Side Chains at the Interface: A Minibinder on a Bacillota O-Methyltransferase

The target is an O-methyltransferase from Bacillota, a member of the enzyme family that moves methyl groups onto hydroxyl oxygens. The surface in question poses a mixed chemical problem. It is crowded with positive charge, from target residues Lys32, Lys35, Arg88, Arg92, Arg141, Arg168, Arg179 and Arg182, yet it also has a small greasy stretch around Val36, Pro37 and Ile38. A binder therefore has to answer charge in some places and offer flat, nonpolar surface in others. Everything below, structures and outcomes alike, was computed; nothing was measured in an assay.

Target sequence: MWEQLPERAVRYARAQLTYPLPLLREIEEQAKAQKVPIVPPEVAAFLCTLVRLVRPQQVLEIGCGAAFSTLWMAAALPPGARLYGLDRDYNRSLMSNANIRLAGRQDKITIEQKDATSEDGKAAIRARAPYDFIFIDCEKRVYPELWGLCSELTRPGGIIVADNVLFRGLVGEGAAAGRNSRGVAALQEFLDLARNDVRYTSQIIPLGDGLLVAIKEDTHG

The starting design was a 63-residue minibinder of three helices. In its model, the first helix supplied most of the contacts: binder Trp26 and Tyr23 lay against the target's Lys35 and Pro37, while binder Asp15 and Glu18 paired with Arg182 and Arg141. The third helix covered Lys32 and Lys35.

Starting design: SASFIDFDLYPDEDDAFEEVDEYVAWMLDESGSPEMEALYDNSEKYSARELAERFEEIFDSLN

A model of the two together, with the target as the first chain:
Amino acid sequence: MWEQLPERAVRYARAQLTYPLPLLREIEEQAKAQKVPIVPPEVAAFLCTLVRLVRPQQVLEIGCGAAFSTLWMAAALPPGARLYGLDRDYNRSLMSNANIRLAGRQDKITIEQKDATSEDGKAAIRARAPYDFIFIDCEKRVYPELWGLCSELTRPGGIIVADNVLFRGLVGEGAAAGRNSRGVAALQEFLDLARNDVRYTSQIIPLGDGLLVAIKEDTHG
Amino acid sequence: SASFIDFDLYPDEDDAFEEVDEYVAWMLDESGSPEMEALYDNSEKYSARELAERFEEIFDSLN
């Protein structure tokens, strides 16, 4: 049975992390000061571990923030790999691109200001498909639509990861009600789509506010 | 007024709440306190703008 870890255990584990770039500490402080949401460092480190295991050549990130998770993943990219990111927010896309330049990673990473669900965003995503690794970390109400798009564009053996899928536990409280109902209902639909997609083996990892990890199976022996 | 959201971009109150909820979730994880948790538990009585302003005040006081 899973239980929430005490704060001191989380702090200890977090203190054991090795940041691949000193710039990532500065990005954490900048994001906090400017109130730009970023993932907890243990989530970013877990994404980095998944990248090391998958060894992707083509990565998609939807929702880039300050490029915090972006640069954690990029530190583990194999030679020749590329990461394409989209963020609909103008200020986040500017901050992300500034941090990519400071890190010297413009050769591997492209981040554009686009809504991933717009026709222009979908066209940009399709133009670079297929993907070995997809990370979804944007507004929750579009997650079901993004499953429809991303599940078709992932190579066999590839992986889809989605952040914040538990919404502080509200997804487990039955039918969504109140002002959070659109986001909760969308997440419940998204998780059902992933669980019922026979092409994928998926699970929810209770790290941060929940990560969906879905692996697209190879269909041949 | 909350400094991290341009509410002119979110005239629909439900869209505004969705945007605010992203920041609130992040603020609770980053600097959560009894005051923030109490505000979250009573959030239904506030508009999206009022909620964002109150969360920012608490967040800034802790940081």

Each mutant below was built on the best design so far and compared with it.

1. The first mutant carried D15I, on the binder's first helix. Asp15 had formed a salt bridge with the target's Arg182. Per the model, D15I probably lowered affinity for the target, so Asp15 stayed. The new Ile15 packed on the target's Arg141 instead, and binder Asp29 picked up a salt bridge with Arg168. The likely reason is charge: isoleucine can rest against an arginine but cannot neutralize it, and the new pairing at Asp29 did not appear to make up the difference.

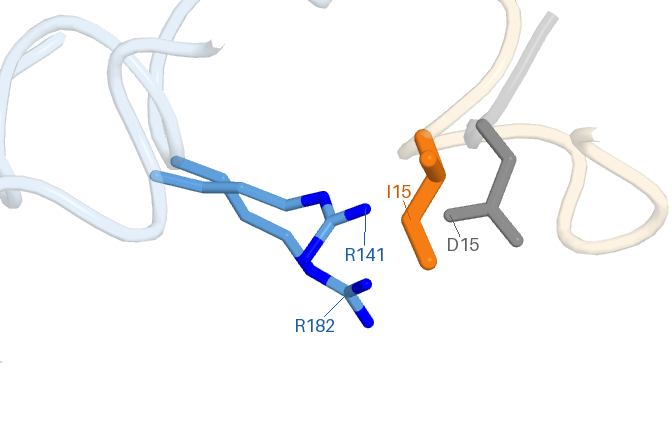
Close-up of D15I with the target's Arg141 and Arg182; the old side chain is gray, the new one orange and the target's residues blue. Each close-up shows one of several predicted models, with close polar atoms joined by dashes; the description keeps to bonds found in a majority of the models.

2. The next mutant carried D21H, further along the first helix. Asp21 had made only slight contact with the target's Phe167 and Asn180. With D21H in place, the binder was predicted to outperform the best design so far, and the swap was carried forward. His21 packed on Asn180. Around it, binder Leu9 gained a hydrogen bond from its backbone to Arg88, Asp14 a salt bridge with Arg179, and the Glu18 side chain a hydrogen bond to the backbone of Gly183. Histidine's larger ring probably filled space that the small aspartate had left open.

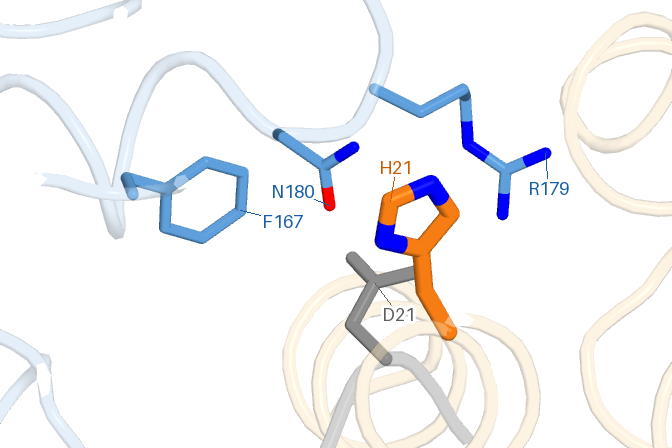
Close-up of D21H with the target's Phe167, Arg179 and Asn180.

3. Two swaps came together here, E22H + F59H. Glu22, on the first helix, had formed a salt bridge with the target's Lys140; Phe59, on the third, had packed on Lys32 and Lys35. With E22H + F59H applied, binding to the target was presumably enhanced, and both swaps were kept. His22 now packed on the target's Pro37, while the His59 side chain made a hydrogen bond to the backbone of Lys32 and still packed on Lys35. Binder Glu30 gained a salt bridge with Lys32, though Met27 lost its packing there. A plausible reading is that histidine offers both a flat ring and a polar edge, which suits a surface mixing proline and lysine. The pair was not separated, so neither swap can claim the gain.

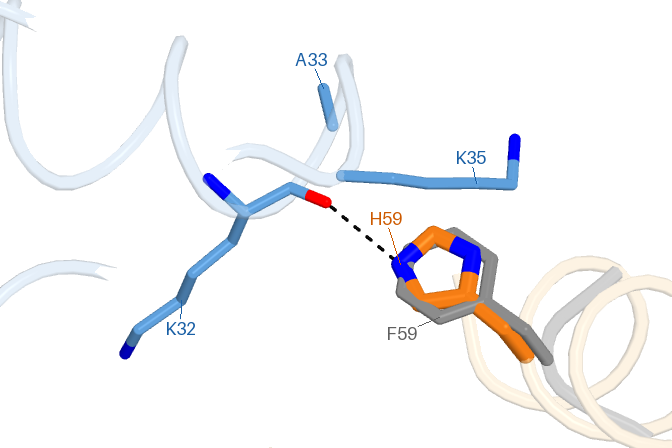
Close-up of F59H with the target's Lys32, Ala33 and Lys35.

4. This mutant carried F4K, in the loop near the start of the binder. Phe4 had packed on the target's Lys35. Here's my read on F4K: probably a large loss in affinity, so Phe4 stayed. Lys4 still lay against Lys35 and reached Gln34 as well, so contact itself was not missing. The likelier trouble is that it set one positive charge beside another.

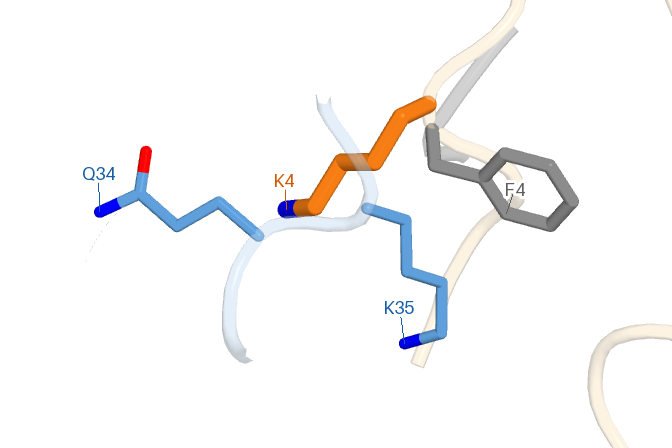
Close-up of F4K with the target's Gln34 and Lys35.

5. The swaps here were Y10L + E44Q. Tyr10, in the loop before the first helix, had packed on the target's Glu139 and hydrogen-bonded to it. Glu44, on the second helix, had packed on Gly178 and Arg179, with its side chain hydrogen-bonded to the backbone of Arg179. Per the model, Y10L + E44Q probably lowered affinity for the target by a wide margin, and neither was kept. Gln44 held every one of the old contacts, but Leu10 had no steady contact at all. Neighboring Leu9 lost its backbone hydrogen bond to Arg88 and its packing on Asp89, and Glu18 lost its bond to Gly183. Leucine cannot hydrogen-bond through its side chain as tyrosine can, which may have loosened this loop, but the two swaps were not tested apart.

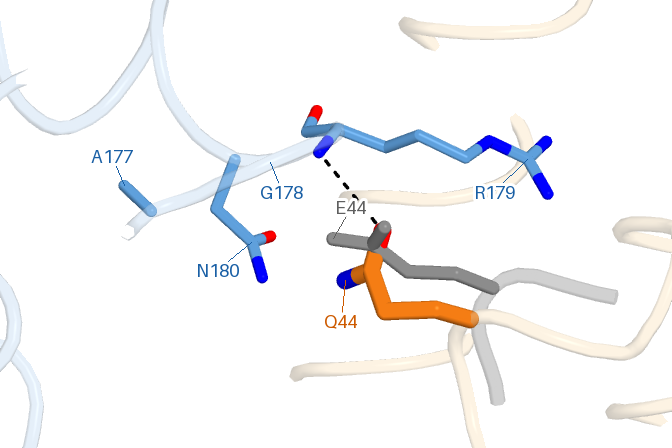
Close-up of E44Q with the target's Ala177, Gly178, Arg179 and Asn180.

6. Next came F4Y + Y46H, both in loops. Phe4 had packed on the target's Lys35, and Tyr46 had used its backbone to hydrogen-bond to Arg179. With F4Y + Y46H in place, the binder was predicted to underperform the best design so far, which stayed unchanged. Both new residues kept the old contacts, and the binder's Trp26 side chain even gained a hydrogen bond to the backbone of Ile38. Elsewhere, Tyr10 no longer packed on Glu139, Glu18 lost its bond to Gly183, and Glu56 lost a salt bridge with Lys35. Those losses may account for the result; the contacts at the swapped positions do not.

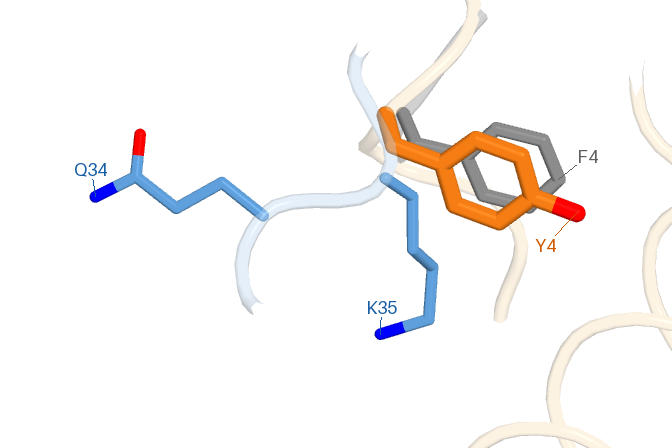
Close-up of F4Y with the target's Gln34 and Lys35.

7. This mutant carried D6L + D12E, in the loop leading into the first helix. Asp6 had only brushed the target's Asp89, whereas Asp12 had formed a salt bridge with Arg182. With D6L + D12E applied, binding to the target was presumably much reduced, and both aspartates stayed. The model could not place this mutant reliably, so there are no new contacts to read. Glutamate keeps aspartate's charge, so charge alone does not explain a problem at position 12, and the pair leaves the cause open.

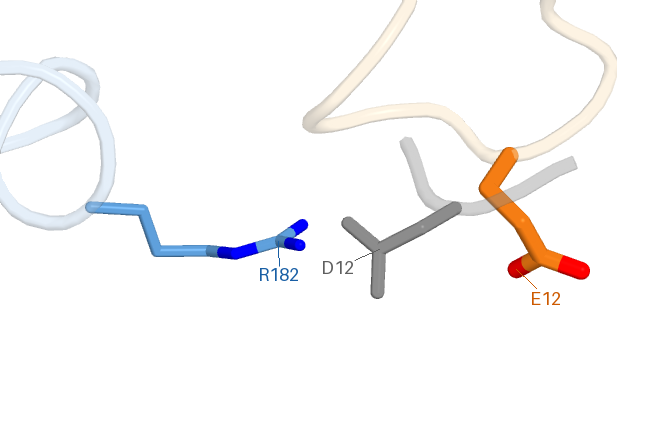
Close-up of D12E with the target's Arg182.

8. Here the swaps were D14Y + H22L, both on the first helix. Asp14 had formed a salt bridge with the target's Arg179, and His22 had packed on Pro37. Here's my read on D14Y + H22L: probably a loss in affinity, so neither was kept. Tyr14 packed on Arg182, and Leu22 turned to Lys140 and Phe167. Binder Glu44 gained a backbone hydrogen bond to Arg179, but Tyr10 lost its contacts with Glu139. One likely contributor is that neutral tyrosine could not replace the salt bridge, though the share owed to each swap is unknown.

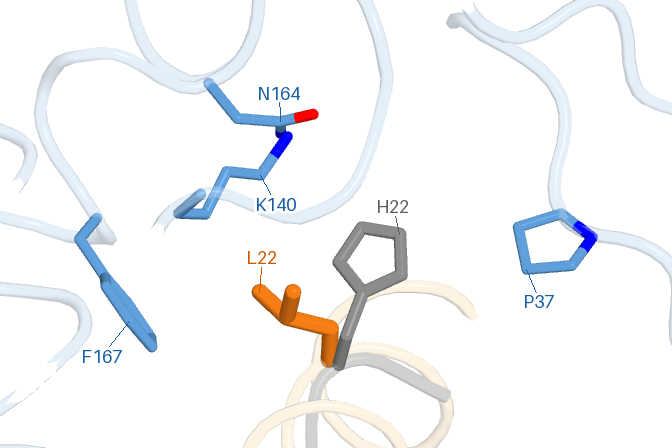
Close-up of H22L with the target's Pro37, Lys140, Asn164 and Phe167.

9. A single swap followed, L9I, in the loop before the first helix. Leu9 had made a backbone hydrogen bond to the target's Arg88 and packed on Asp89. Per the model, L9I probably lowered affinity for the target, and by a lot, so Leu9 stayed. Ile9 only grazed Arg88 and Asp89, and Tyr10 lost both its contacts with Glu139. The two side chains are equally greasy and equal in size, so the difference probably lies in shape: isoleucine branches closer to the backbone, which may have disturbed the loop.

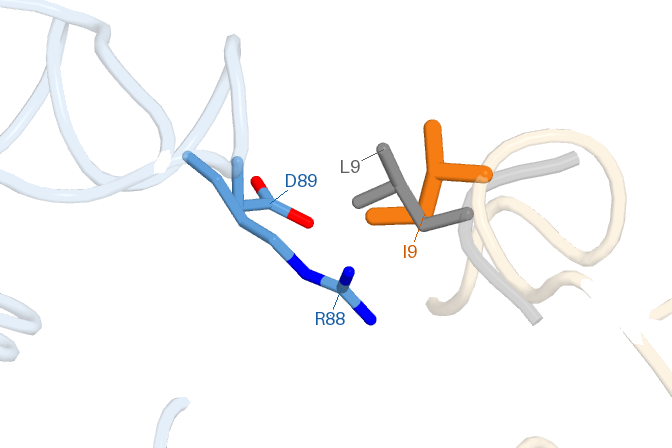
Close-up of L9I with the target's Arg88 and Asp89.

10. Three swaps arrived together, S3D + D6N + Y40L. Ser3 had no steady contact with the target, and Asp6 only brushed Asp89. Tyr40, on the second helix, had packed on Arg168 and hydrogen-bonded to it. With S3D + D6N + Y40L in place, the binder was predicted to outperform the best design so far, and all three were carried forward. Asp3 still touched nothing steadily, Asn6 still brushed Asp89, and Leu40 kept the packing on Arg168 without the hydrogen bond. Binder Phe17 now packed on Asn180, and the Trp26 side chain bonded to the backbone of Ile38, while Tyr10 lost its contacts with Glu139. Asn6 may have helped by removing a negative charge beside Asp89 while staying polar, but nothing here isolates it.

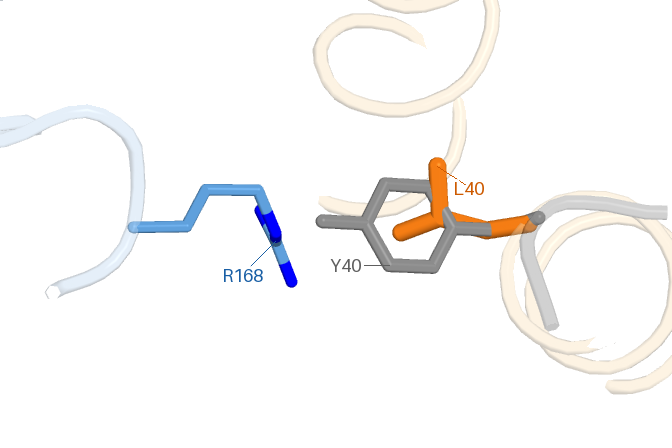
Close-up of Y40L with the target's Arg168.

11. This mutant carried L9N + H59Q. Leu9 had its backbone bond to the target's Arg88 and its packing on Asp89; the His59 side chain had bonded to the backbone of Lys32 and packed on Ala33 and Lys35. With L9N + H59Q applied, binding to the target was presumably reduced, and heavily, so both were dropped. The whole binder shifted on the surface. Asn9 just touched Asp89, and Gln59 made no steady contact. Asp14 traded Arg179 for Arg182, and Asp15 paired with Arg88, but Glu18 lost its bond to Gly183 and Tyr23 its bond to Arg92. Losing a greasy side chain at one end and an aromatic ring at the other probably weakened the original placement.

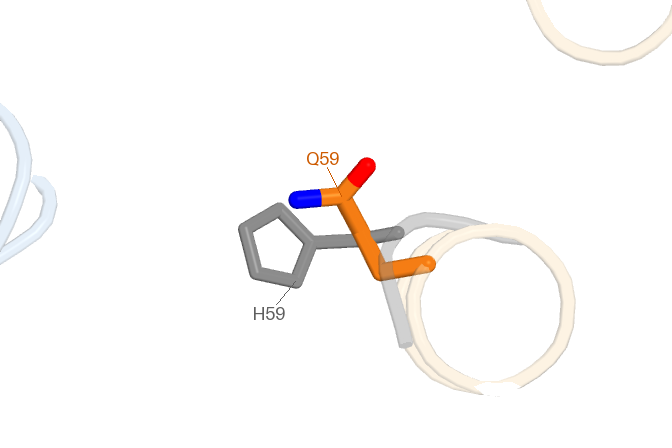
Close-up of H59Q, with the old binder laid onto the new pose; no target residue lies close enough to be drawn.

12. The swaps were L9N + E18L + D29Q. Leu9 had the contacts just described. Glu18 had formed a salt bridge with the target's Arg141, packed on Asn180 and bonded through its side chain to the backbone of Gly183, and Asp29 had formed a salt bridge with Arg168. Here's my read on L9N + E18L + D29Q: probably a large loss in affinity, and none was kept. Asn9 grazed Arg88 and Glu139, Leu18 packed on Phe167, Ser181 and Gly183, and Gln29 barely reached the target's Arg14, Pro40 and Glu42. Some packing appeared from binder Tyr10, Trp26 and Met27, but Glu30 and Asp60 lost their salt bridges with Lys32 and Lys35, and Glu44 its bond to Arg179. Replacing two acids that faced arginines with neutral residues probably contributed.

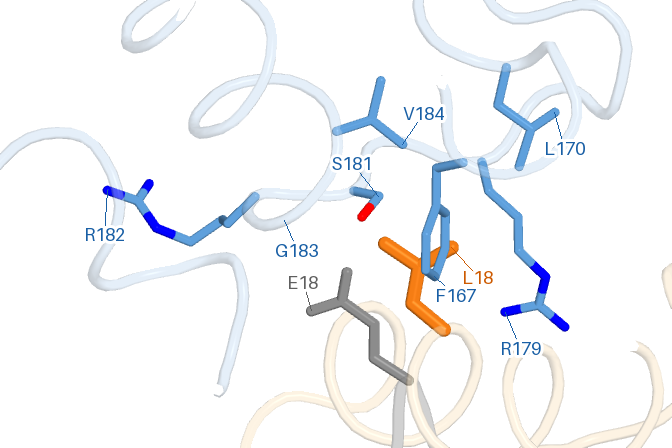
Close-up of E18L with the target's Phe167, Leu170, Arg179, Ser181, Arg182, Gly183 and Val184.

13. Next came E13R + E18V, on the first helix. Glu13 had formed a salt bridge with the target's Arg179, and Glu18 had the same three contacts as before. Per the model, E13R + E18V probably lowered affinity for the target, so both glutamates stayed. Arg13 found no steady contact, and Val18 packed on Phe167, Asn180 and Gly183. Binder Leu9, Asp14 and Glu44 gained some packing, but Asp14 lost its salt bridge with Arg179 and Glu30 its packing on Lys32. Putting a positive residue where Arg179 had met a negative one is a likely part of the cause, alongside the charge lost at position 18.

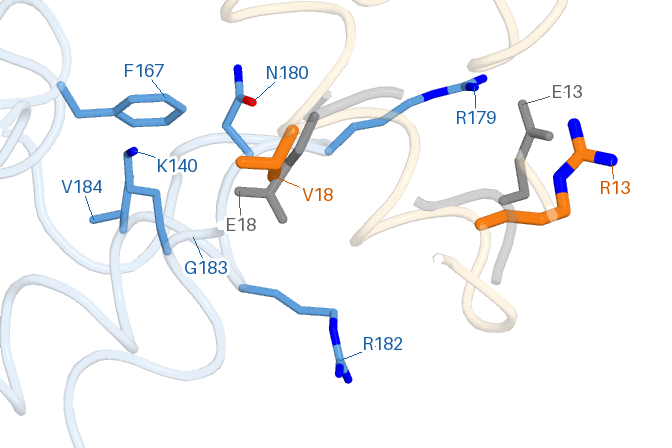
Close-up of E18V and E13R with the target's Lys140, Phe167, Arg179, Asn180, Arg182, Gly183 and Val184.

14. This mutant carried L28Y, on the first helix. Leu28 had only skimmed the target's Arg168. With L28Y in place, the binder was predicted to match the best design so far, which was left as it was. Tyr28 skimmed Arg168 in the same way, which fits a position at the edge of the interface. Trp26 lost its bond to Ile38, and Glu30 lost its contacts with Lys32; why that cost nothing overall, the contacts do not say.

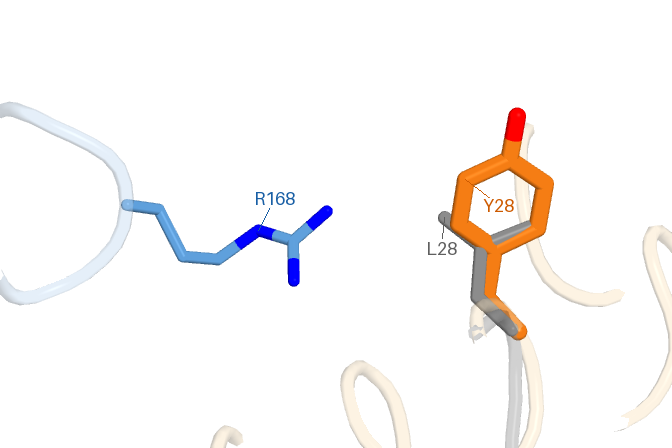
Close-up of L28Y with the target's Arg168.

15. The last mutant carried L9D + E13D. Leu9 had its backbone bond to the target's Arg88 and its packing on Asp89, and Glu13 its salt bridge with Arg179. With L9D + E13D applied, binding to the target was presumably reduced by a wide margin, and neither swap was kept. The model gave no trustworthy placement, so the new contacts are unknown. An acid at position 9 would probably sit poorly beside the target's own Asp89, though the shorter acid at position 13 may have contributed too.

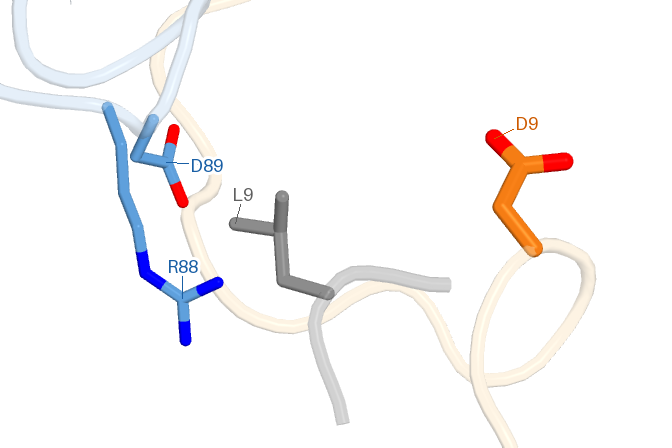
Close-up of L9D, laid onto the earlier design's pose, with the target's Arg88 and Asp89.

The overall best was therefore the mutant from the tenth paragraph, carrying D21H, E22H + F59H and S3D + D6N + Y40L. It was predicted to bind far better than the starting design.

Final design: SADFINFDLYPDEDDAFEEVHHYVAWMLDESGSPEMEALLDNSEKYSARELAERFEEIHDSLN

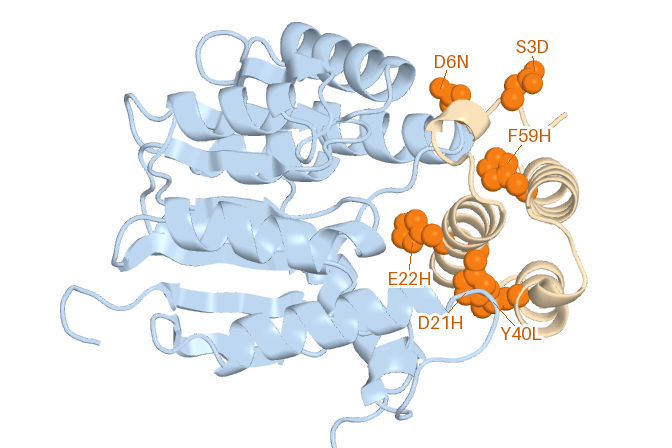
The whole final complex, with the target pale blue, the binder pale orange and the side chains that differ from the start shown as orange spheres.

What does this target want from a binder? Above all, the predictions favor acids on the first helix, facing its arginines. Asp15 has the clearest support, since it was swapped alone. Glu13, Asp14, Glu18 and Asp29 fit the same pattern, but their swaps always came in company. Greasy residues at position 18 packed well enough, yet both mutants that carried them lost ground.

Position 9 favors leucine: isoleucine failed by itself in the predictions, and asparagine and aspartate did so alongside other swaps. Position 4 favors a neutral aromatic ring over lysine, with phenylalanine the safest choice. Binder Trp26 and Tyr23 cover the greasy stretch around Pro37, though neither was ever swapped.

Histidine is favored at position 21, and more tentatively at 22 and 59, where it was only tested in pairs. Leucine at position 40 is acceptable, and position 28 seems tolerant. The things to avoid are positive charge facing the target's lysines and arginines, neutral replacements for acids that already pair with them, and changes to the loop around Leu9.